Side-chain replacements in a nanobody against a Bacillales VWA-like domain

The target was a VWA-like domain-containing protein from Bacillales.

Target sequence: MRWQRALLALLKERKDQSIALAIDTSNRPSRPVLIQNIIKLFEKLRPDTLLVQADFKIRDVSPVGIATLKYFKHGKSSYTEVLEWAAAQKIDTLFYITDVTGYFYEELEVNYEVFWLVPDDYMPRVPFGKLIRVA

Starting nanobody, numbered sequentially rather than by an antibody scheme: QVQLQESGGGLVQAGGSLRLSCAASERISSFSSMGWYRQAPGKEREFVATIYSRGNTNYADSVKGRFTISRDNAKNTVYLQMNSLKPEDTAVYYCAAYLYRDDDYYTYWGQGTQVTVSS

Co-folded model of the target and the binder:
Amino acid sequence: MRWQRALLALLKERKDQSIALAIDTSNRPSRPVLIQNIIKLFEKLRPDTLLVQADFKIRDVSPVGIATLKYFKHGKSSYTEVLEWAAAQKIDTLFYITDVTGYFYEELEVNYEVFWLVPDDYMPRVPFGKLIRVA
Amino acid sequence: QVQLQESGGGLVQAGGSLRLSCAASERISSFSSMGWYRQAPGKEREFVATIYSRGNTNYADSVKGRFTISRDNAKNTVYLQMNSLKPEDTAVYYCAAYLYRDDDYYTYWGQGTQVTVSS
């Protein structure tokens, strides 16, 4: 898969960095197998990755190999808490699985790398970071 | 191949301190990161703290400000200094290490050490 090779390269280039993988759990995913495959790739390639589950607030932070995903149905999401958490934790690179329909606080400064992992067929706009379509 | 041995657990009164050690059978400078996890009876294993090869650290919110992870590369040992202990910190504490070798990551776990905090 082309996106798997791209993630592999990104993770290997950053082998000495602190890495977090956030997942927007505000809705059940339309492609749950795809989400699980992304998580399994991080588990295989960087098992020390912190997995952050969030809707409009952080619900869980645990290493990717330990976490059980817990989805909601309400669809309300905001990226602010995760982005502030990553800054406070001095995360070097944040990967964020989301359809990018959540709230962006426009004045938030993000001084680290963000990769938005979009598990859908469309290409949303993002105010910062780089977008990777994983569908 | 990598073996991790925890030590320093025991019984302590609430408000007390303990220092856990995790000795590795290989140079810890070779690991991408090392960390501490804990599991209380009937509960899922939970994250406590991680230290990365670059020296930056992450902590669970429940222990932030009370616990400190550190390392001594010369002794191949990672430490968890636990201050202001509470009964809810009672658990088996596990050391984990993450090694990048030959284009693969490997995860190693210790056997665990019991920490019991009495009220």

Nothing was measured at the bench; all structures and effects on binding were computed.

1. Mutant S32I+Y98F was predicted to lower affinity relative to the starting baseline. It put a branched hydrophobic residue in CDR1 and removed a tyrosine hydroxyl from CDR3. Neither design could be placed reliably on the target, so contacts could not explain the drop.

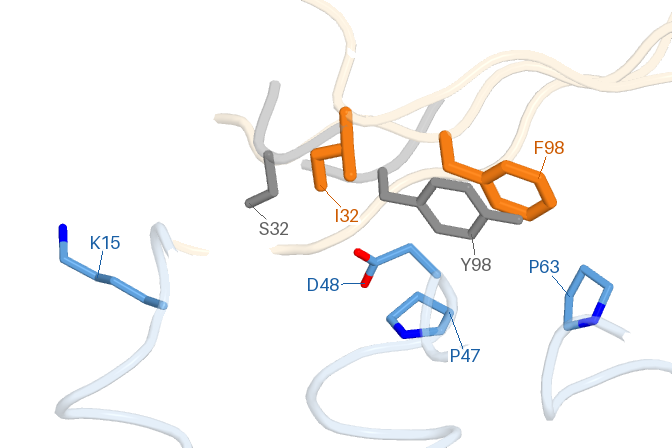
S32I+Y98F near target Lys15, Pro47, Asp48 and Pro63, with old side chains gray, new ones orange and target residues blue. Dashes in these pictures mark polar contacts in a single prediction; the description keeps to bonds found in a majority of the models.

2. As a result of S32V+Y98M, predicted affinity decreased. The same positions lost their hydroxyls, and position 98 also lost its ring. The binding mode remained uncertain, and the starting sequence stayed as the baseline.

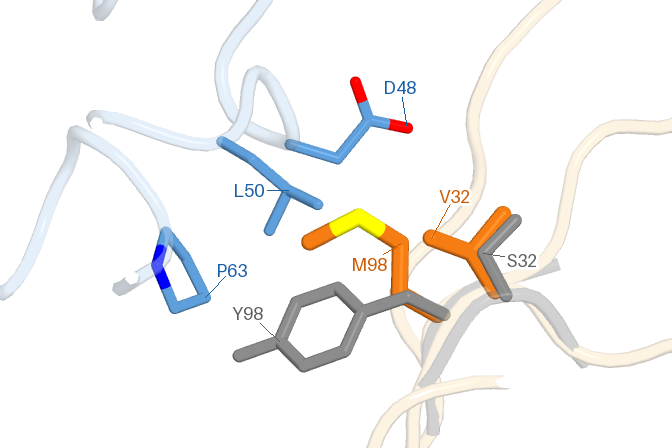
S32V+Y98M near target Asp48, Leu50 and Pro63, with the old binder laid onto the new pose.

3. With Y52H+N58Q, the binder was expected to bind about as well as before. These fairly conservative CDR2 replacements kept a ring at 52 and an amide at 58. No definite binding mode emerged, and neither was kept.

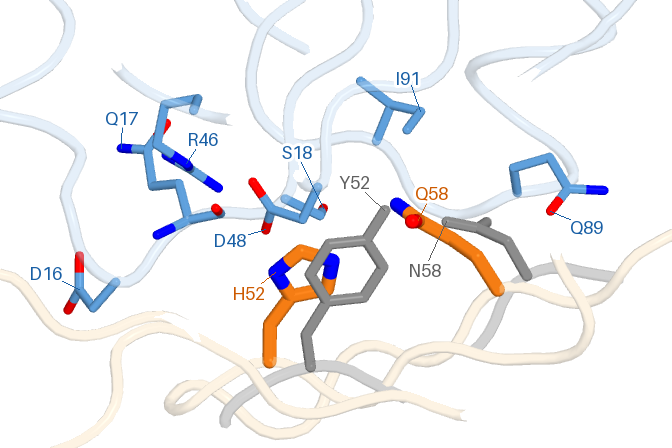
Y52H+N58Q with target residues including Ser18, Asp48 and Gln89.

4. For R54K+N58V, computed affinity rose, and the nanobody settled into a defined position. In CDR2, Lys54 formed a salt bridge with target Asp92, while Val58 rested against target Leu50 and Gln89. A positive charge suited the acidic loop residue and a small hydrophobe suited the strand leucine, although neither replacement could be credited alone. Both entered the baseline.

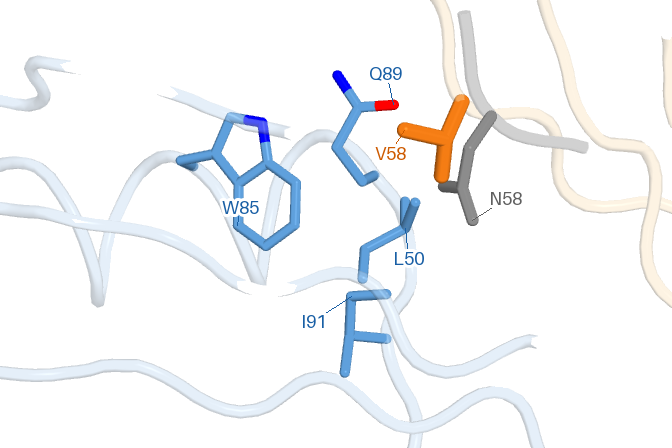
N58V beside target Leu50, Trp85, Gln89 and Ile91.

5. In the model, S53H+Y100E made the binder far less sticky. Binder Ser53 had hydrogen-bonded to the backbone of target Asp16, and Tyr100 in CDR3 had lain against target Lys15, but the mutant had no dependable placement. Glutamate near lysine might look attractive, yet it may have been a poor substitute for a ring covering the lysine's hydrocarbon stem. The bulkier His53 could also have been responsible.

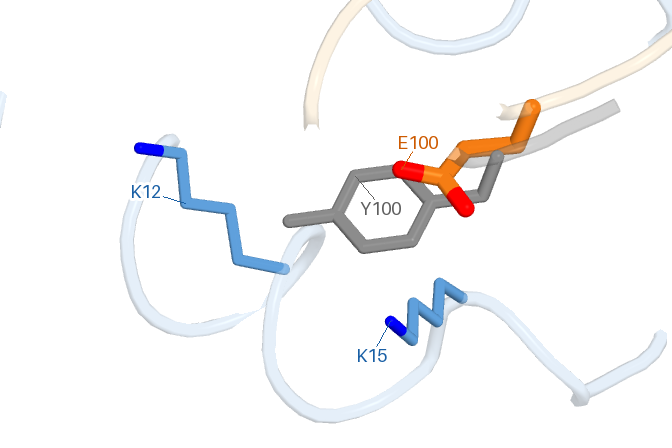
Y100E near target Lys12 and Lys15.

6. Mutant Y52F+Y105W was predicted to enhance affinity greatly. In CDR2, Phe52 gave up the tyrosine's hydrogen bond to the target Asp48 backbone, kept its contact with target Ser18 and reached Leu50. In CDR3, Trp105 still covered target Leu45, Arg46 and Pro47, added Lys15, and hydrogen-bonded to the Leu45 backbone in place of Arg46. Elsewhere, binder Thr50 met target Leu50 and binder Val58 met target Trp85, while binder Phe47, Ser53 and Asn56 lost their respective links to target Leu50, Asp16 and Ser18. Better nonpolar packing plausibly outweighed those losses, and both replacements were carried forward.

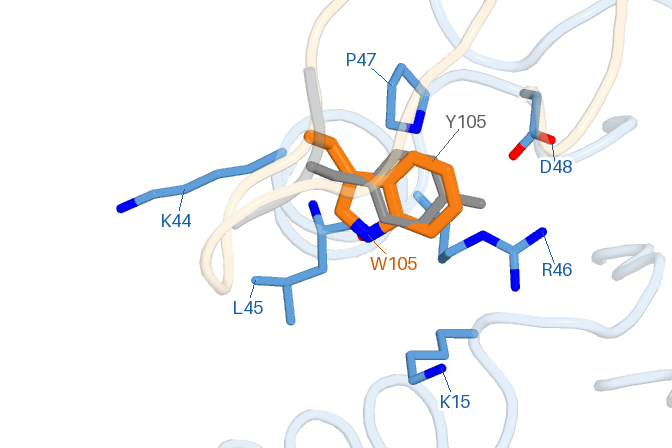
Y105W beside target Lys15 and the stretch from Lys44 to Asp48.

7. As a result of T50R+Y100H, modelled affinity decreased sharply, and the binding mode became uncertain. Binder Thr50 had touched target Leu50, a hydrophobic neighbor probably ill suited to a long, charged arginine. Histidine also offered a smaller ring where binder Tyr100 had covered target Lys15. Either replacement could have done the damage.

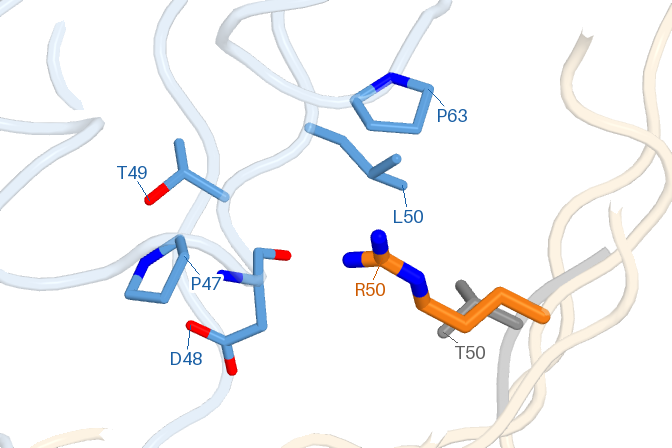
T50R near target Pro47, Asp48, Thr49, Leu50 and Pro63.

8. With S33F+W105Y, the nanobody was expected to bind far less avidly, and it could no longer be positioned reliably. Ser33 in CDR1 had hydrogen-bonded to target Asp48, which a bulky phenylalanine side chain could not do. The return to tyrosine at 105 also removed the indole that had spanned target Lys15 and Leu45 through Pro47. This mutant alone could not separate the effects.

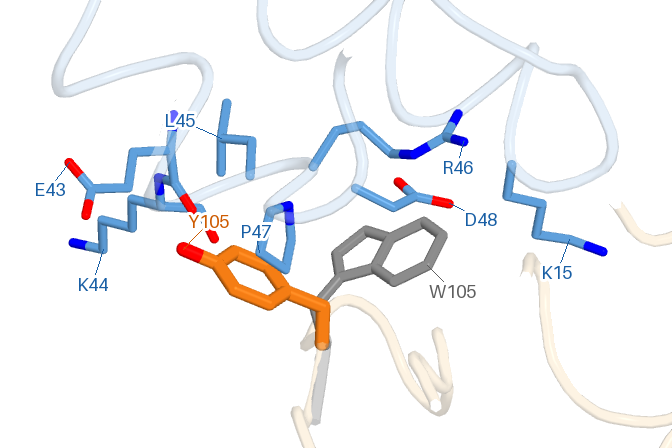
W105Y near target Lys15 and Glu43 through Asp48, with the mutant laid onto the earlier design's pose.

9. For S32N+S53K, predicted affinity rose above the baseline. Binder Ser32 had hydrogen-bonded to target Arg46 and Asp48, whereas Asn32 bonded to the target Lys15 backbone. Binder Ser53 had only grazed target Asp16, but the longer Lys53 formed a salt bridge with it. Binder Asn56 regained its bond to target Ser18, and binder Trp105 lost contact with target Lys15. A better polar match to the Lys15–Asp16 loop probably helped, and the pair joined the baseline.

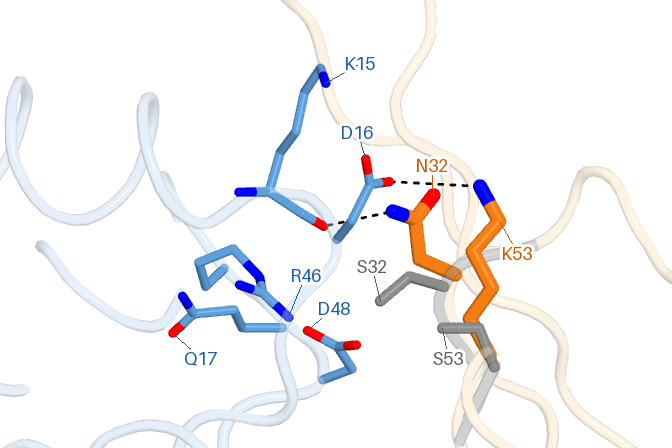
S32N+S53K with target Lys15, Asp16, Gln17, Arg46 and Asp48.

10. F52L+Y98F left the modelled binder much less sticky. Binder Leu52 lost target Leu50 and hardly reached Ser18, while binder Thr50 and Asn56 stopped packing against target Leu50 and Lys90, respectively. Binder Phe98 still lay against target Pro47 and Asp48, as the tyrosine had. That pointed toward the missing ring at 52, without excluding a role for the hydroxyl at 98.

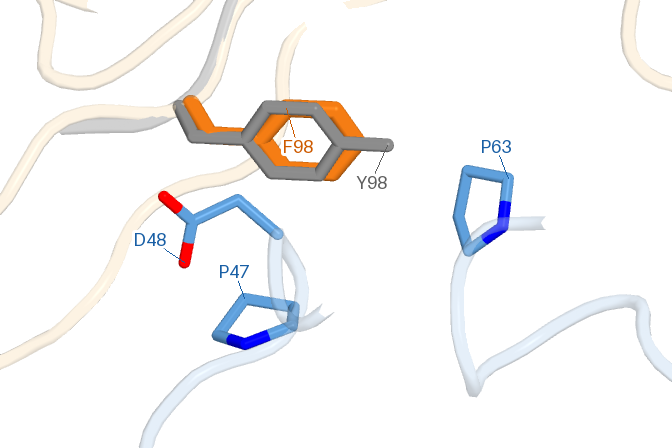
Y98F beside target Pro47, Asp48 and Pro63.

11. Mutant K54R+Y100G was computed to be strongly affinity-lowering, with no trustworthy binding mode. Arginine kept the charge that binder Lys54 had presented to target Asp92, though in a different shape. Glycine removed the whole side chain that had rested on target Lys15 and may have loosened CDR3. It seemed the likelier cause, but was not tested alone.

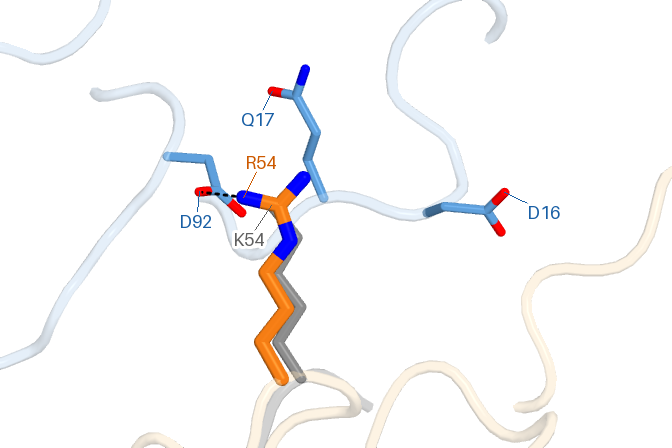
K54R near target Asp16, Gln17 and Asp92.

12. After V58N+W105Y, predicted affinity held about level. Binder Asn58 kept target Leu50 but traded Trp85 and Gln89 for Val61. Binder Tyr105 kept target Arg46 and Pro47 and shifted its hydrogen bond from Leu45 to Asp48. New hydrogen bonds from binder Lys54 and Asn56 to target Lys90 and Gln89 may have offset contacts lost by binder Asn32, Thr50 and Phe52. The tolerance of Tyr105 here suggested that S33F had been the larger problem in mutant 8. The baseline was unchanged.

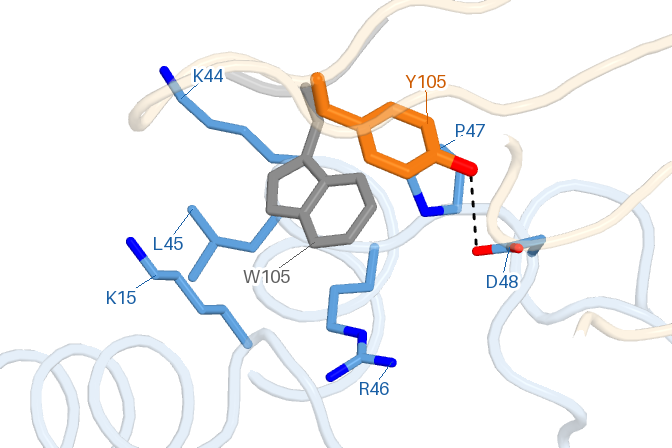
W105Y beside target Lys15, Leu45, Arg46, Pro47 and Asp48.

13. With N32R+T57L, much weaker binding was predicted. Binder Arg32 kept the bond to the target Lys15 backbone and leaned against that residue, but brought its positive charge close to target Arg46. The salt bridge from binder Lys53 to target Asp16 also disappeared. Binder position 57 only brushed target Gln89 with either side chain, so repulsion and the lost bridge were the more plausible causes.

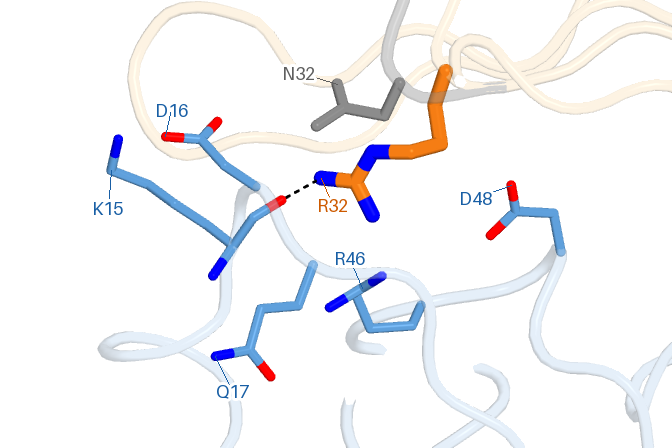
N32R among target Lys15, Asp16, Gln17, Arg46 and Asp48.

14. For Y98N+Y100Q, computed affinity fell steeply. In CDR3, Asn98 kept target Asp48 but lost Pro47, while Gln100 still touched target Lys15. Binder Phe52 shifted from target Ser18 to Asp48, and binder Asn32 and Thr50 lost their respective holds on target Lys15 and Leu50. The amides probably could not replace the broad faces of the tyrosines, particularly against proline, which commonly stacks with aromatic rings.

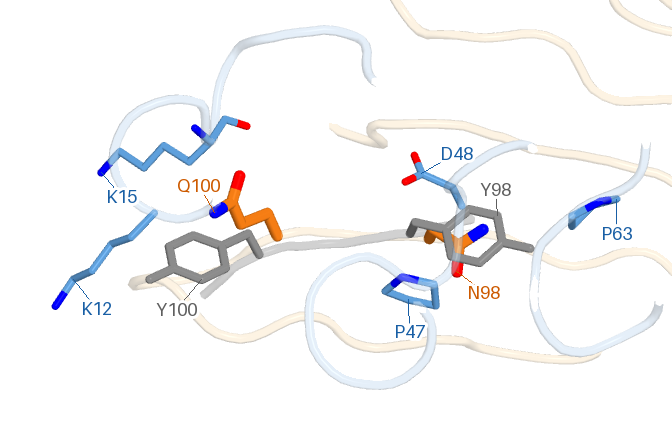
Y98N+Y100Q with target Lys12, Lys15, Pro47, Asp48 and Pro63.

15. Y98P+D103E rendered the binder far less sticky in the prediction. Binder Pro98 still met target Pro47 and Asp48, but lacked the aromatic face and may have distorted CDR3. Binder Asp103 had formed a salt bridge with target Lys12, whereas Glu103 found no stable partner despite its identical charge. Binder Asn32, Lys54 and Asn56 gained hydrogen bonds, apparently too little to compensate, especially as binder Ser33, Thr50 and Phe52 also lost contacts.

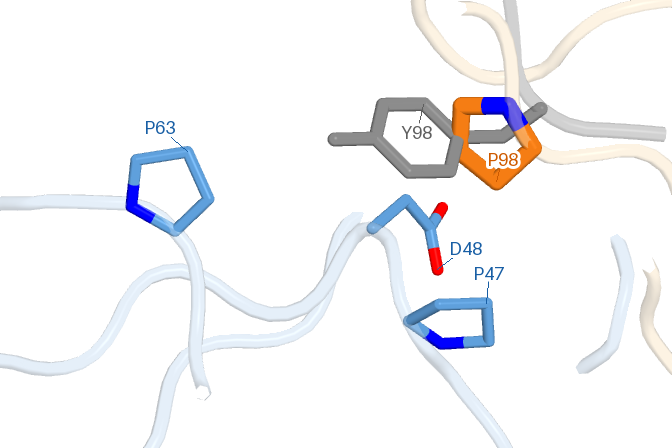
Y98P beside target Pro47, Asp48 and Pro63.

16. Mutant N32Y+F52L was predicted to lower affinity greatly. Binder Tyr32 left the target Lys15 backbone, hydrogen-bonded to target Arg46 and the Gln17 backbone, and lay against Arg46 and Asp48. However, binder Leu52 only skimmed target Ser18 and Leu50, binder Thr50 lost Leu50, and binder Asn56 lost its bonds to target Ser18 and the Lys90 backbone. As in mutant 10, removing the ring at 52 appeared to loosen its CDR2 neighbors, although F52L was never isolated.

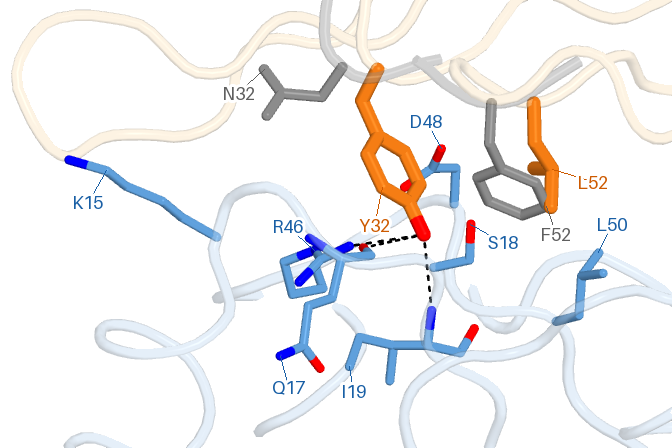
N32Y+F52L with target Lys15, Gln17, Ser18, Arg46, Asp48 and Leu50.

17. As a result of K53N+N56E, expected affinity decreased substantially. Binder Asn53 could not maintain the salt bridge to target Asp16. Binder Asn56 had hydrogen-bonded to target Ser18 and the backbones of Gln89 and Lys90, whereas Glu56 kept only the packing against Lys90 and sat near the negative charge of target Asp92. Binder Thr50 also lost target Leu50. Making CDR2 more negative probably worked against this acidic part of the target.

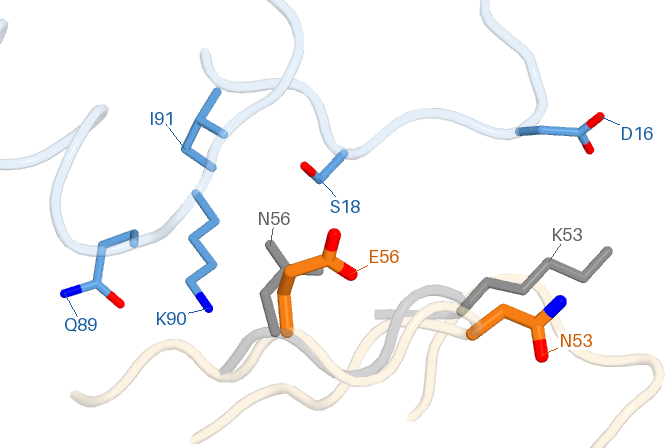
K53N+N56E near target Asp16, Ser18, Gln89, Lys90 and Ile91.

The best design was mutant 9, which carried S32N+Y52F+S53K+R54K+N58V+Y105W. It had a confidently modelled interface and was predicted to bind far better than the starting nanobody.

Final sequence: QVQLQESGGGLVQAGGSLRLSCAASERISSFNSMGWYRQAPGKEREFVATIFKKGNTVYADSVKGRFTISRDNAKNTVYLQMNSLKPEDTAVYYCAAYLYRDDDWYTYWGQGTQVTVSS

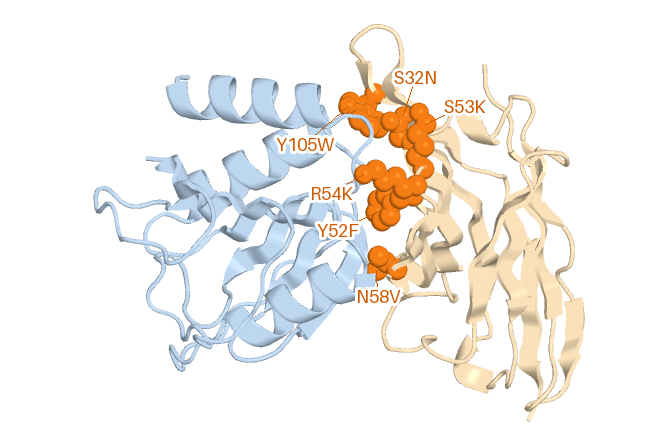
The final complex, with the target pale blue, the binder pale orange and side chains that differ from the start as orange spheres.

Overall, the predictions favored a binder that surrounded target Leu50 with Phe52, Thr50 and Val58, supported by framework Phe47, while framework Tyr37 covered target Pro63 and Ile66. They also favored aromatic CDR3 residues: Tyr98 on target Pro47 and Asp48, Tyr100 on target Lys15, and Trp105 along target Leu45 to Pro47. Binder positions 58 and 105 had some latitude, since asparagine and tyrosine together did about as well.

Around that packing, the preferred charges were binder Lys53 and Lys54 opposite target Asp16 and Asp92, and binder Asp103 opposite target Lys12. Small, neutral hydrogen-bonding residues suited binder positions 32, 33 and 56. Because replacements came in pairs, individual blame remained an inference, but the predictions argued against leucine at 52, losing the tyrosines at 98 and 100, bulk at 33 or 50, lengthening Asp103, and placing like charges beside target Arg46 or Asp92.